# Shaping a nanobody against citrate lyase acyl carrier protein

The surface covered by this nanobody, on a bacterial citrate lyase acyl carrier protein, is a set of strands with adjoining loops and helix. It mixes small polar residues, hydrophobic patches and charged side chains. All structures and changes in binding described here are computed by a model that judges predicted interfaces, and none is measured.

Target sequence: MIGSKGVVMEIQKTASAGTTEKCDCLVTVSTGSGGRTVELKSKVLYEYGDRMVALVHHCLTQMGIQDALVEVEDMGAFDHILVARLQAAVYRSQDKTENIPWGDLLYE

Starting nanobody: QVQLVESGGGLVQAGGSLRLSCAASGSISSFGVAGWYRQAPGKQRELVAAITSFGRTNYADSVKGRFTLSRDNAKNTVYLQMNSLKPEDTAVYYCNVEGVGEYWGQGTQVTVSS

Folding the sequences together gives this model.
């Protein structure tokens, strides 16, 4: 399928969601350099790092995002916390000015 | 609650320099991104520069090469060094941080005269 315009998201600006509290993570998304890159700093690095990176890539695929840099500072987050923080960061990465096509219409 | 206090604004002649500072009441290392936006009268607020907790920066095209953003986590402060200022840079500059929530300073006026 050539893109679903209703669910395709693009990183428009750098945005972040989450905390560095215990059992949480801090996720920051930025525009990439023509692909997807994930950088991880984790307190549980050796046991869960590869899985966390794979989970981020999976989520980006589901959201239709092909160009992104994702920086994750993990303090022991469960998978559902990481997913929620990534989704929030991506949502926040939408242009918050009147250049966001649907955002301007929705928030007036 | 996080409070942000901007300083360093003022009046400067074209070609001059200013350094803006934004001091946070909480640890700035708790925010994944910090930076500056600006808004001129009658215009939309626009991104000027942002820096991530990993140290990655991005700049608006209009300021690239003239402005430098840095963060000092030990001092909980974000700095915007503005060089080669132009009248078009005249605006209220707002500090912004984002993590669990989004926080804004009250703004500092920068006025660049010919």
């Amino acid at each position: 399928m050539i893109g679903s315009k209703g669910v395709v998201m693009e990183i428009q600006k750098t945005a972040s969601a989450g905390t560095t509290e215990k059992c949480d993570c801090l996720v920051t998304v930025s525009t990439g350099s023509g692909g997807r890159t994930v950088e991880l700093k984790s307190k549980v690095l050796y046991e869960y790092g590869d899985r966390m990176v794979a989970l981020v890539h999976h989520c980006l695929t589901q959201m239709g995002i092909q160009d992104a840099l994702v920086e994750v500072e993990d303090m022991g987050a469960f998978d559902h916390i990481l997913v929620a923080r990534l989704q929030a960061a991506v949502y926040r990465s939408q242009d918050k000015t009147e250049n966001i096509p649907w955002g301007d219409l929705l928030y007036e | 609650q996080v409070q942000l206090v901007e300083s360093g604004g003022g009046l400067v002649q074209a070609g001059g320099s200013l350094r803006l500072s934004c001091a946070a009441s909480g640890s700035i290392s708790s925010f994944g991104v910090a930076g500056w936006y600006r808004q001129a009268p009658g215009k939309q607020r626009e991104l000027v520069a942002a820096i991530t907790s990993f140290g990655r920066t991005n700049y608006a095209d209009s300021v690239k090469g003239r402005f430098t953003l840095s963060r000092d986590n030990a001092k909980n402060t974000v700095y915007l060094q503005m060089n080669s200022l132009k009248p078009e840079d005249t605006a209220v500059y707002y500090c912004n941080v984002e993590g669990v929530g989004e926080y804004w300073g009250q703004g500092t006026q920068v006025t660049v005269s010919s």

Numbering is sequential along each chain and follows no antibody scheme. Every replacement is in the nanobody, which contacts the target through its loops CDR1, CDR2 and CDR3. Each variant is made from, and compared with, the running best, initially the starting design.

## 1. F54W

What does F54W, a larger aromatic ring in CDR2, do?

Result: The variant ranks far lower and is set aside. Phe54 packs against target Glu39, Lys41, Glu71 and Val72, whereas tryptophan misses Val72. Binder Thr52 also loses target Glu71, and binder Gly32 its backbone hydrogen bond to target Thr28. New polar contacts form elsewhere, but the bulkier ring seems to unsettle the fit.

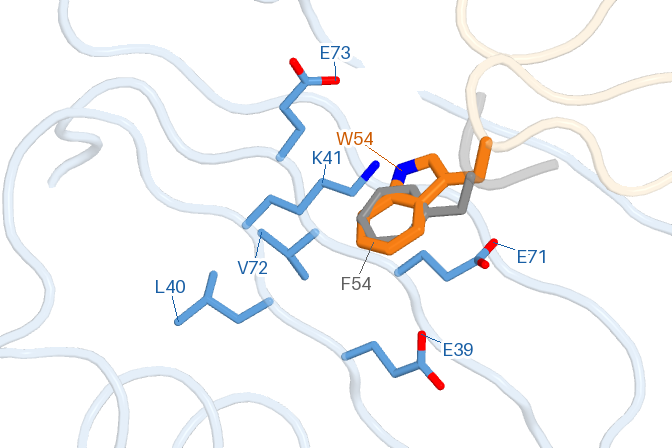
F54W near target Glu39, Lys41, Glu71 and Val72, with the old side chain gray, the new one orange and target residues blue. These views use one predicted model apiece and draw its polar contacts as dashes; only those that persist from model to model count as bonds in the text.

## 2. T52H and G99W

How does the design fare with T52H in CDR2 and G99W in CDR3?

Result: It underperforms badly in silico and is dropped. Thr52 had packed on target Thr28 and Glu71 and hydrogen-bonded to the latter, while Gly99's backbone bonded to target Gly18 and Arg92. With rings at both sites, the model cannot place the nanobody reliably. Either could be too bulky.

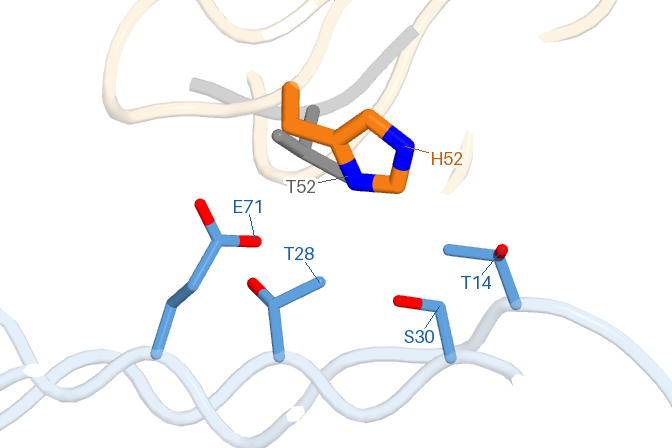
T52H near target Thr14, Thr28 and Glu71.

## 3. F31L and V33I

What follows from the hydrophobic CDR1 replacements F31L and V33I?

Result: By the model, binding is much less likely, so neither stays. Position 31 only grazes target Leu26 either way. Ile33 keeps valine's packing on target Thr14 and Ala15 and adds Ser16, but the Gly32 bond to target Thr28 and the Thr52 packing on target Glu71 vanish. The extra bulk may displace its neighbors.

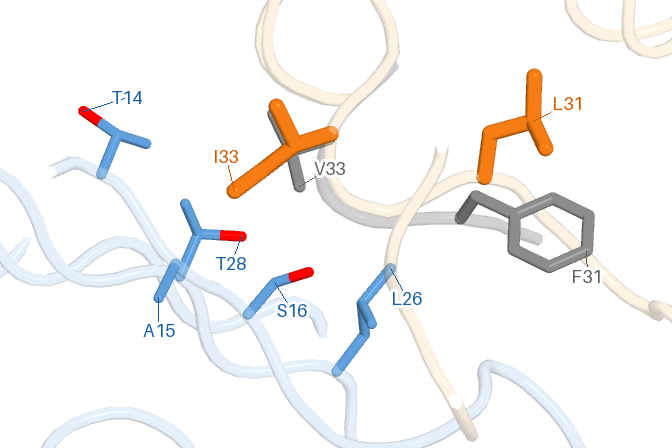
V33I and F31L near target Thr14, Ala15, Ser16 and Leu26.

## 4. S30T and G32N

How does CDR1 respond to S30T and G32N?

Result: The variant ranks much lower and is discarded, with no dependable binding geometry. Ser30 had only brushed the target, whereas Gly32's backbone bonded to target Thr28. A side chain at that close approach is the likelier problem, though the pair does not separate the two.

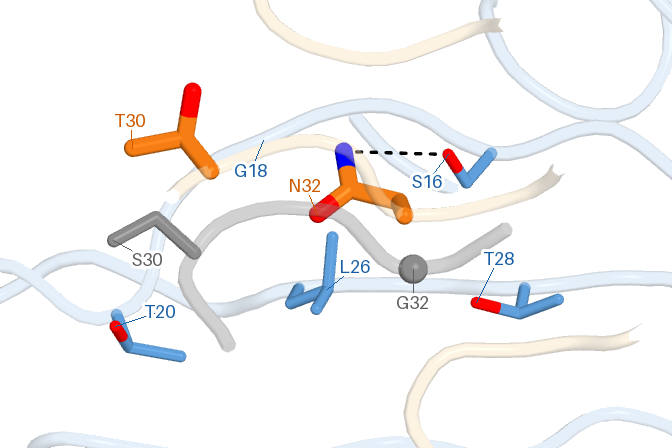
G32N and S30T near target Ser16, Thr20, Leu26 and Thr28.

## 5. S30D and R56S

What happens with S30D in CDR1 and R56S in CDR2?

Result: This variant outperforms the start in silico and becomes the running best. Arg56 had formed a salt bridge with target Glu39 and packed on Leu69; the shorter serine hydrogen-bonds to target Glu71 instead. Asp30 stays peripheral, skimming target Thr20 and Leu26, and binder Glu98 gains packing on target Ser16. The salt bridge appears dispensable, but neither replacement can take sole credit.

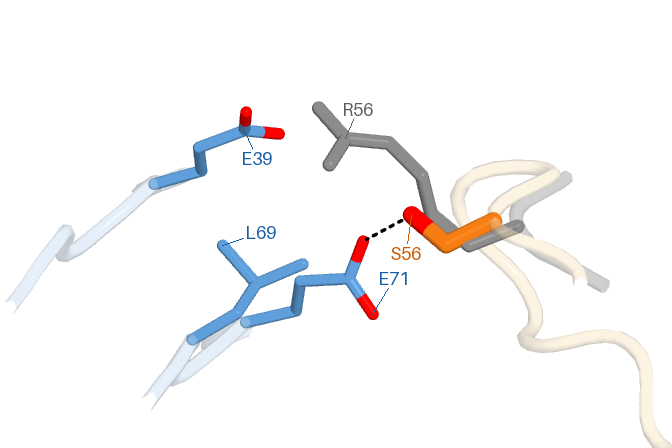
R56S near target Glu39, Leu69 and Glu71.

## 6. D30S and G99N

What is the effect of reverting CDR1 with D30S while making G99N in CDR3?

Result: The pair ranks far below the running best and is rejected. Position 30 keeps its glancing contacts, and Asn99 retains the backbone bonds to target Gly18 and Arg92. Binder Glu98, however, gains a backbone bond to target Ser16 while losing its packing on Ser16 and Arg92, perhaps because asparagine nudges the loop.

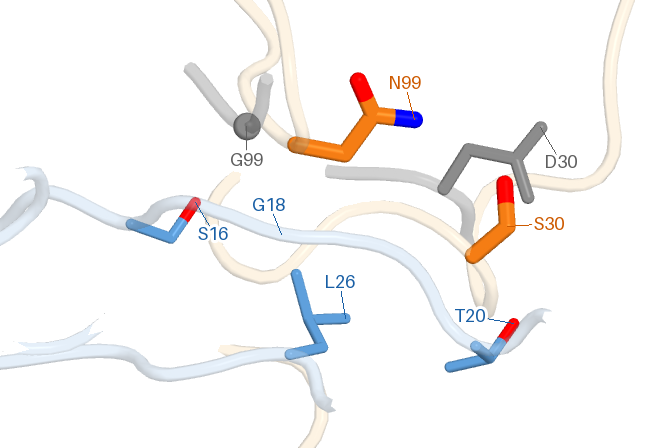
G99N and D30S near target Ser16, Gly18, Thr20 and Leu26.

## 7. N58Y and E98T

How do N58Y in CDR2 and E98T in CDR3 perform?

Result: The variant is far less likely to bind, by the model, and is dropped. Its placement is uncertain. Asn58 had hydrogen-bonded to target Thr14, while Glu98 packed on target Ala15, Ser16 and Arg92 and bonded to the Ser16 backbone. Threonine may be too short for that role, or tyrosine too large at 58.

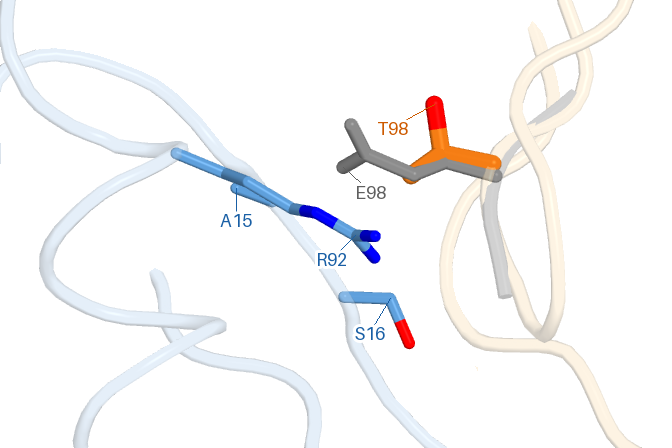
E98T, laid onto the earlier design's pose, near target Ala15, Ser16 and Arg92.

## 8. G32L and S56A

What comes of G32L in CDR1 with S56A in CDR2?

Result: The design underperforms heavily in silico, and the running best stands. No convincing complex emerges. Alanine lacks the hydroxyl with which Ser56 bonds to target Glu71, and leucine may crowd the spot where Gly32's backbone meets target Thr28.

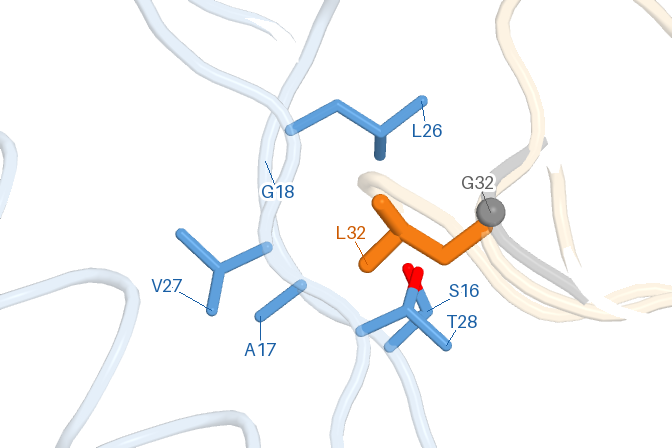
G32L, laid onto the earlier design's pose, near target Ser16, Leu26 and Thr28.

## 9. F31L and V33N

How does F31L fare alongside a polar CDR1 replacement, V33N?

Result: The variant ranks far lower and is not kept. Leu31 has no lasting target contact, and Asn33 trades packing on target Thr14 and Ala15 for a hydrogen bond to Thr28. The nanobody shifts and gains contacts with target Leu40 and Lys41, but Gly32 loses target Thr28 and Glu98 loses target Ala15. Valine's packing may help hold the original alignment.

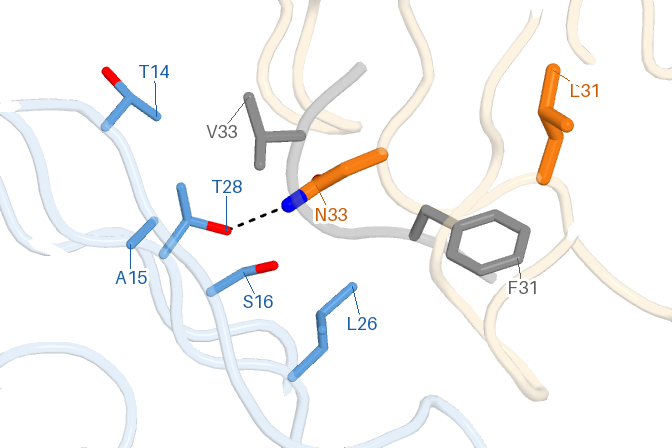
V33N and F31L near target Thr14, Ala15, Leu26 and Thr28.

## 10. V33S and S56R

What do V33S in CDR1 and the CDR2 reversion S56R bring?

Result: By the model, binding is less likely, and both are dropped. Ser33 hydrogen-bonds to target Ser16 in place of valine's packing. Arg56 forms salt bridges with target Glu39 and Glu71 and packs on Leu69, but Gly32 again loses target Thr28. The added polar contacts apparently do not repay what is lost in CDR1.

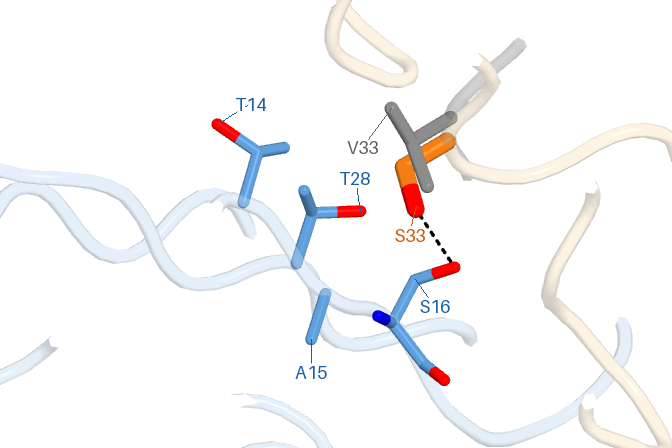
V33S near target Thr14, Ala15, Ser16 and Thr28.

## 11. V33R and E98Y

How does the interface respond to V33R in CDR1 and E98Y in CDR3?

Result: The variant ranks much lower and is set aside, with no trustworthy pose. Val33 and Glu98 had both packed on target Ala15, so larger side chains may compete for space there. The change in charge could also matter.

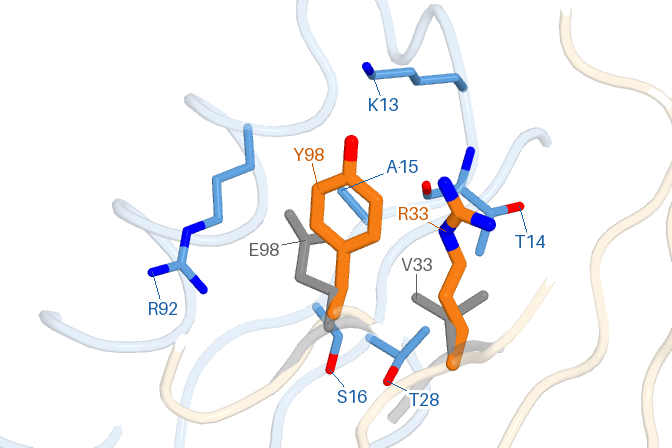
E98Y and V33R, laid onto the earlier design's pose, near target Thr14, Ala15, Ser16 and Arg92.

## 12. S53A and G99N

What happens when S53A in CDR2 accompanies G99N in CDR3?

Result: The pair underperforms in silico and is not retained. Ala53 gives up serine's faint contact with target Glu73, while Asn99 keeps its backbone bonds. Despite a new salt bridge from binder Glu102 to target Arg92, Glu98 stops packing on target Ala15, Ser16 and Arg92. Both G99N variants disturb this neighbor, which points toward the asparagine.

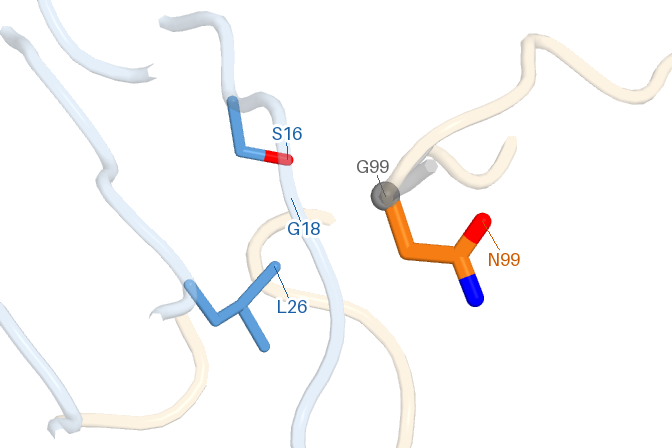
G99N near target Ser16, Gly18 and Leu26.

## 13. S56R and V100Y

How does S56R in CDR2 combine with V100Y in CDR3?

Result: The variant ranks about level with the running best, which stays. Arg56 exchanges serine's bond to target Glu71 for the Glu39 salt bridge and Leu69 packing. Like valine, Tyr100 packs on target Thr19 and bonds through its backbone to Gly18 and Arg92. Position 100 seems to have spare room, although opposing effects could be cancelling.

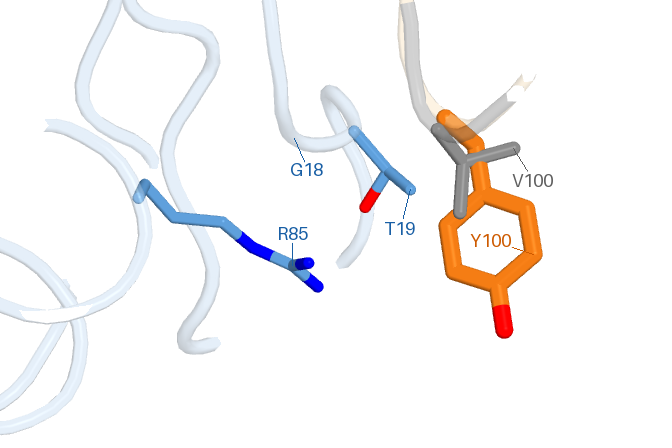
V100Y near target Gly18, Thr19 and Arg85.

## 14. F31T and G32S

What do the small polar CDR1 replacements F31T and G32S do?

Result: The design is much less likely to bind, by the model, and is rejected. It finds no reliable position on the target. Even serine may be too much where Gly32 meets target Thr28. Phe31 only skims target Leu26, but its ring could be supporting the loop's shape.

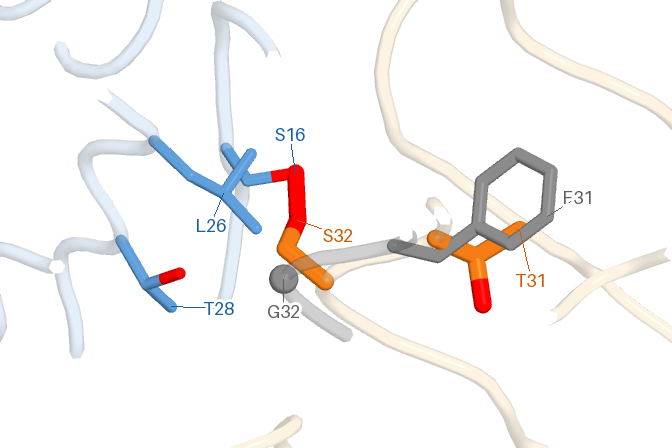
G32S and F31T near target Ser16, Leu26 and Thr28.

## 15. A50V and V100L

What is the effect of A50V in CDR2 and V100L in CDR3?

Result: The variant ranks higher and becomes the running best. Ala50 had no consistent target contact, whereas valine reaches target Thr14. Leu100 preserves the packing on target Thr19 and the backbone bonds to Gly18 and Arg92. Slightly larger hydrophobic groups plausibly fill spare space, though their separate contributions are unknown.

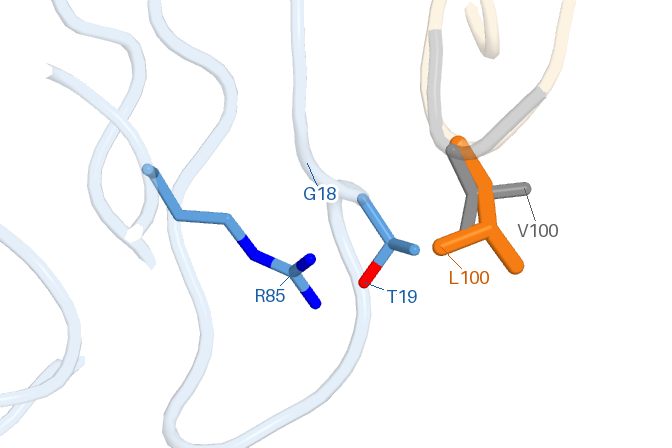
V100L near target Gly18, Thr19 and Arg85.

## 16. G101E

What does G101E, an added negative charge in CDR3, do?

Result: It outperforms the running best in silico and takes its place. Position 101 only grazes target Arg92 before and after, so direct contacts do not explain the gain. Longer-range attraction to the arginine, or a steadier loop, is possible.

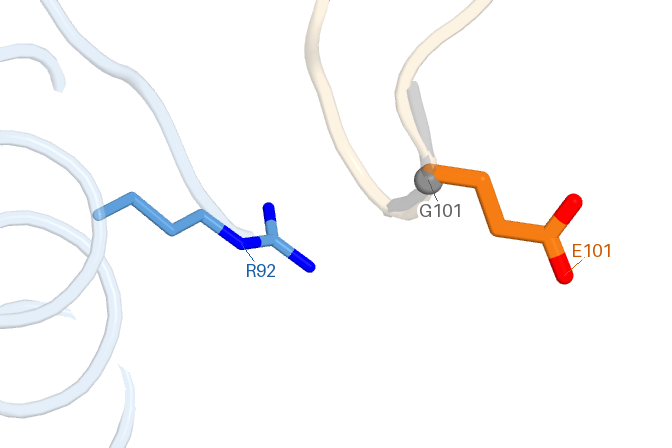
G101E near target Arg92.

## 17. G99W

How does G99W in CDR3 perform on its own?

Result: The variant ranks far lower and is dropped. In the running best, Gly99's backbone bonds to target Arg92; with tryptophan, the model settles on no credible complex. This replacement could alone account for the drop in variant 2, and suggests that the loop lacks room or flexibility for a ring here.

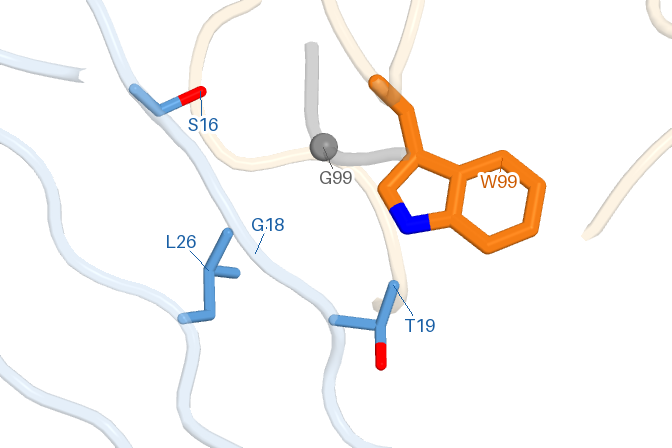
G99W near target Ser16, Gly18, Thr19 and Leu26.

## The overall best design

Variant 16 is the overall best, carrying S30D, A50V, R56S, V100L and G101E. It ranks far above the start, and its interface is predicted with confidence.

Final nanobody: QVQLVESGGGLVQAGGSLRLSCAASGSISDFGVAGWYRQAPGKQRELVAVITSFGSTNYADSVKGRFTLSRDNAKNTVYLQMNSLKPEDTAVYYCNVEGLEEYWGQGTQVTVSS

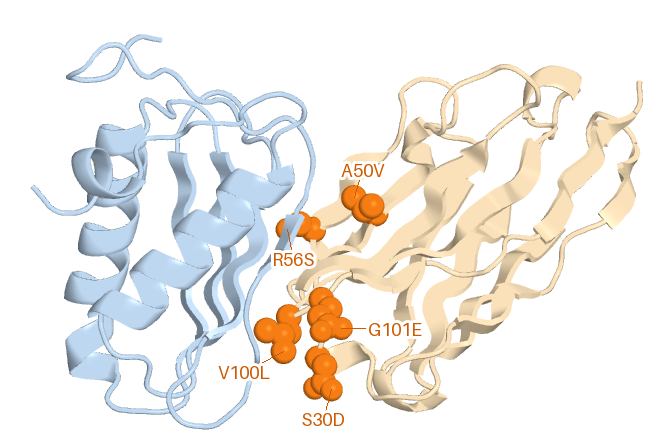
The whole final complex, with the target pale blue, the binder pale orange and side chains that differ from the start as orange spheres.

## What this target wants from a binder

Along the target stretch from Thr14 to Thr19, the predictions favor modest hydrophobic side chains and backbone hydrogen bonds. Binder Val33 and Val50 pack around target Thr14, binder Glu98 engages target Ala15 and Ser16, and binder Leu100 meets target Gly18 and Thr19. Position 100 appears to tolerate different sizes, while every variant that changes Val33 or Glu98 ranks lower, always with a second replacement present.

At the strands bearing target Glu71 and Glu73, the predictions favor small hydroxyl side chains: binder Thr52 and Ser56 bond to the former, and Ser53 to the latter. Binder Phe54 lies across target Glu39, Lys41 and Glu71 to Glu73, and is preferred to tryptophan. Arginine at 56 offers no evident advantage. Near target Arg92, glutamate at binder position 101 is favored over glycine.

Finally, the predictions favor keeping binder Gly32 and Gly99, whose backbones bond to target Thr28 and Arg92, and probably Phe31 too. Only G99W tests any of these alone, but every variant altering them ranks lower. Avoid adding bulk at those glycines or trading the packing of Val33 for extra hydrogen bonds.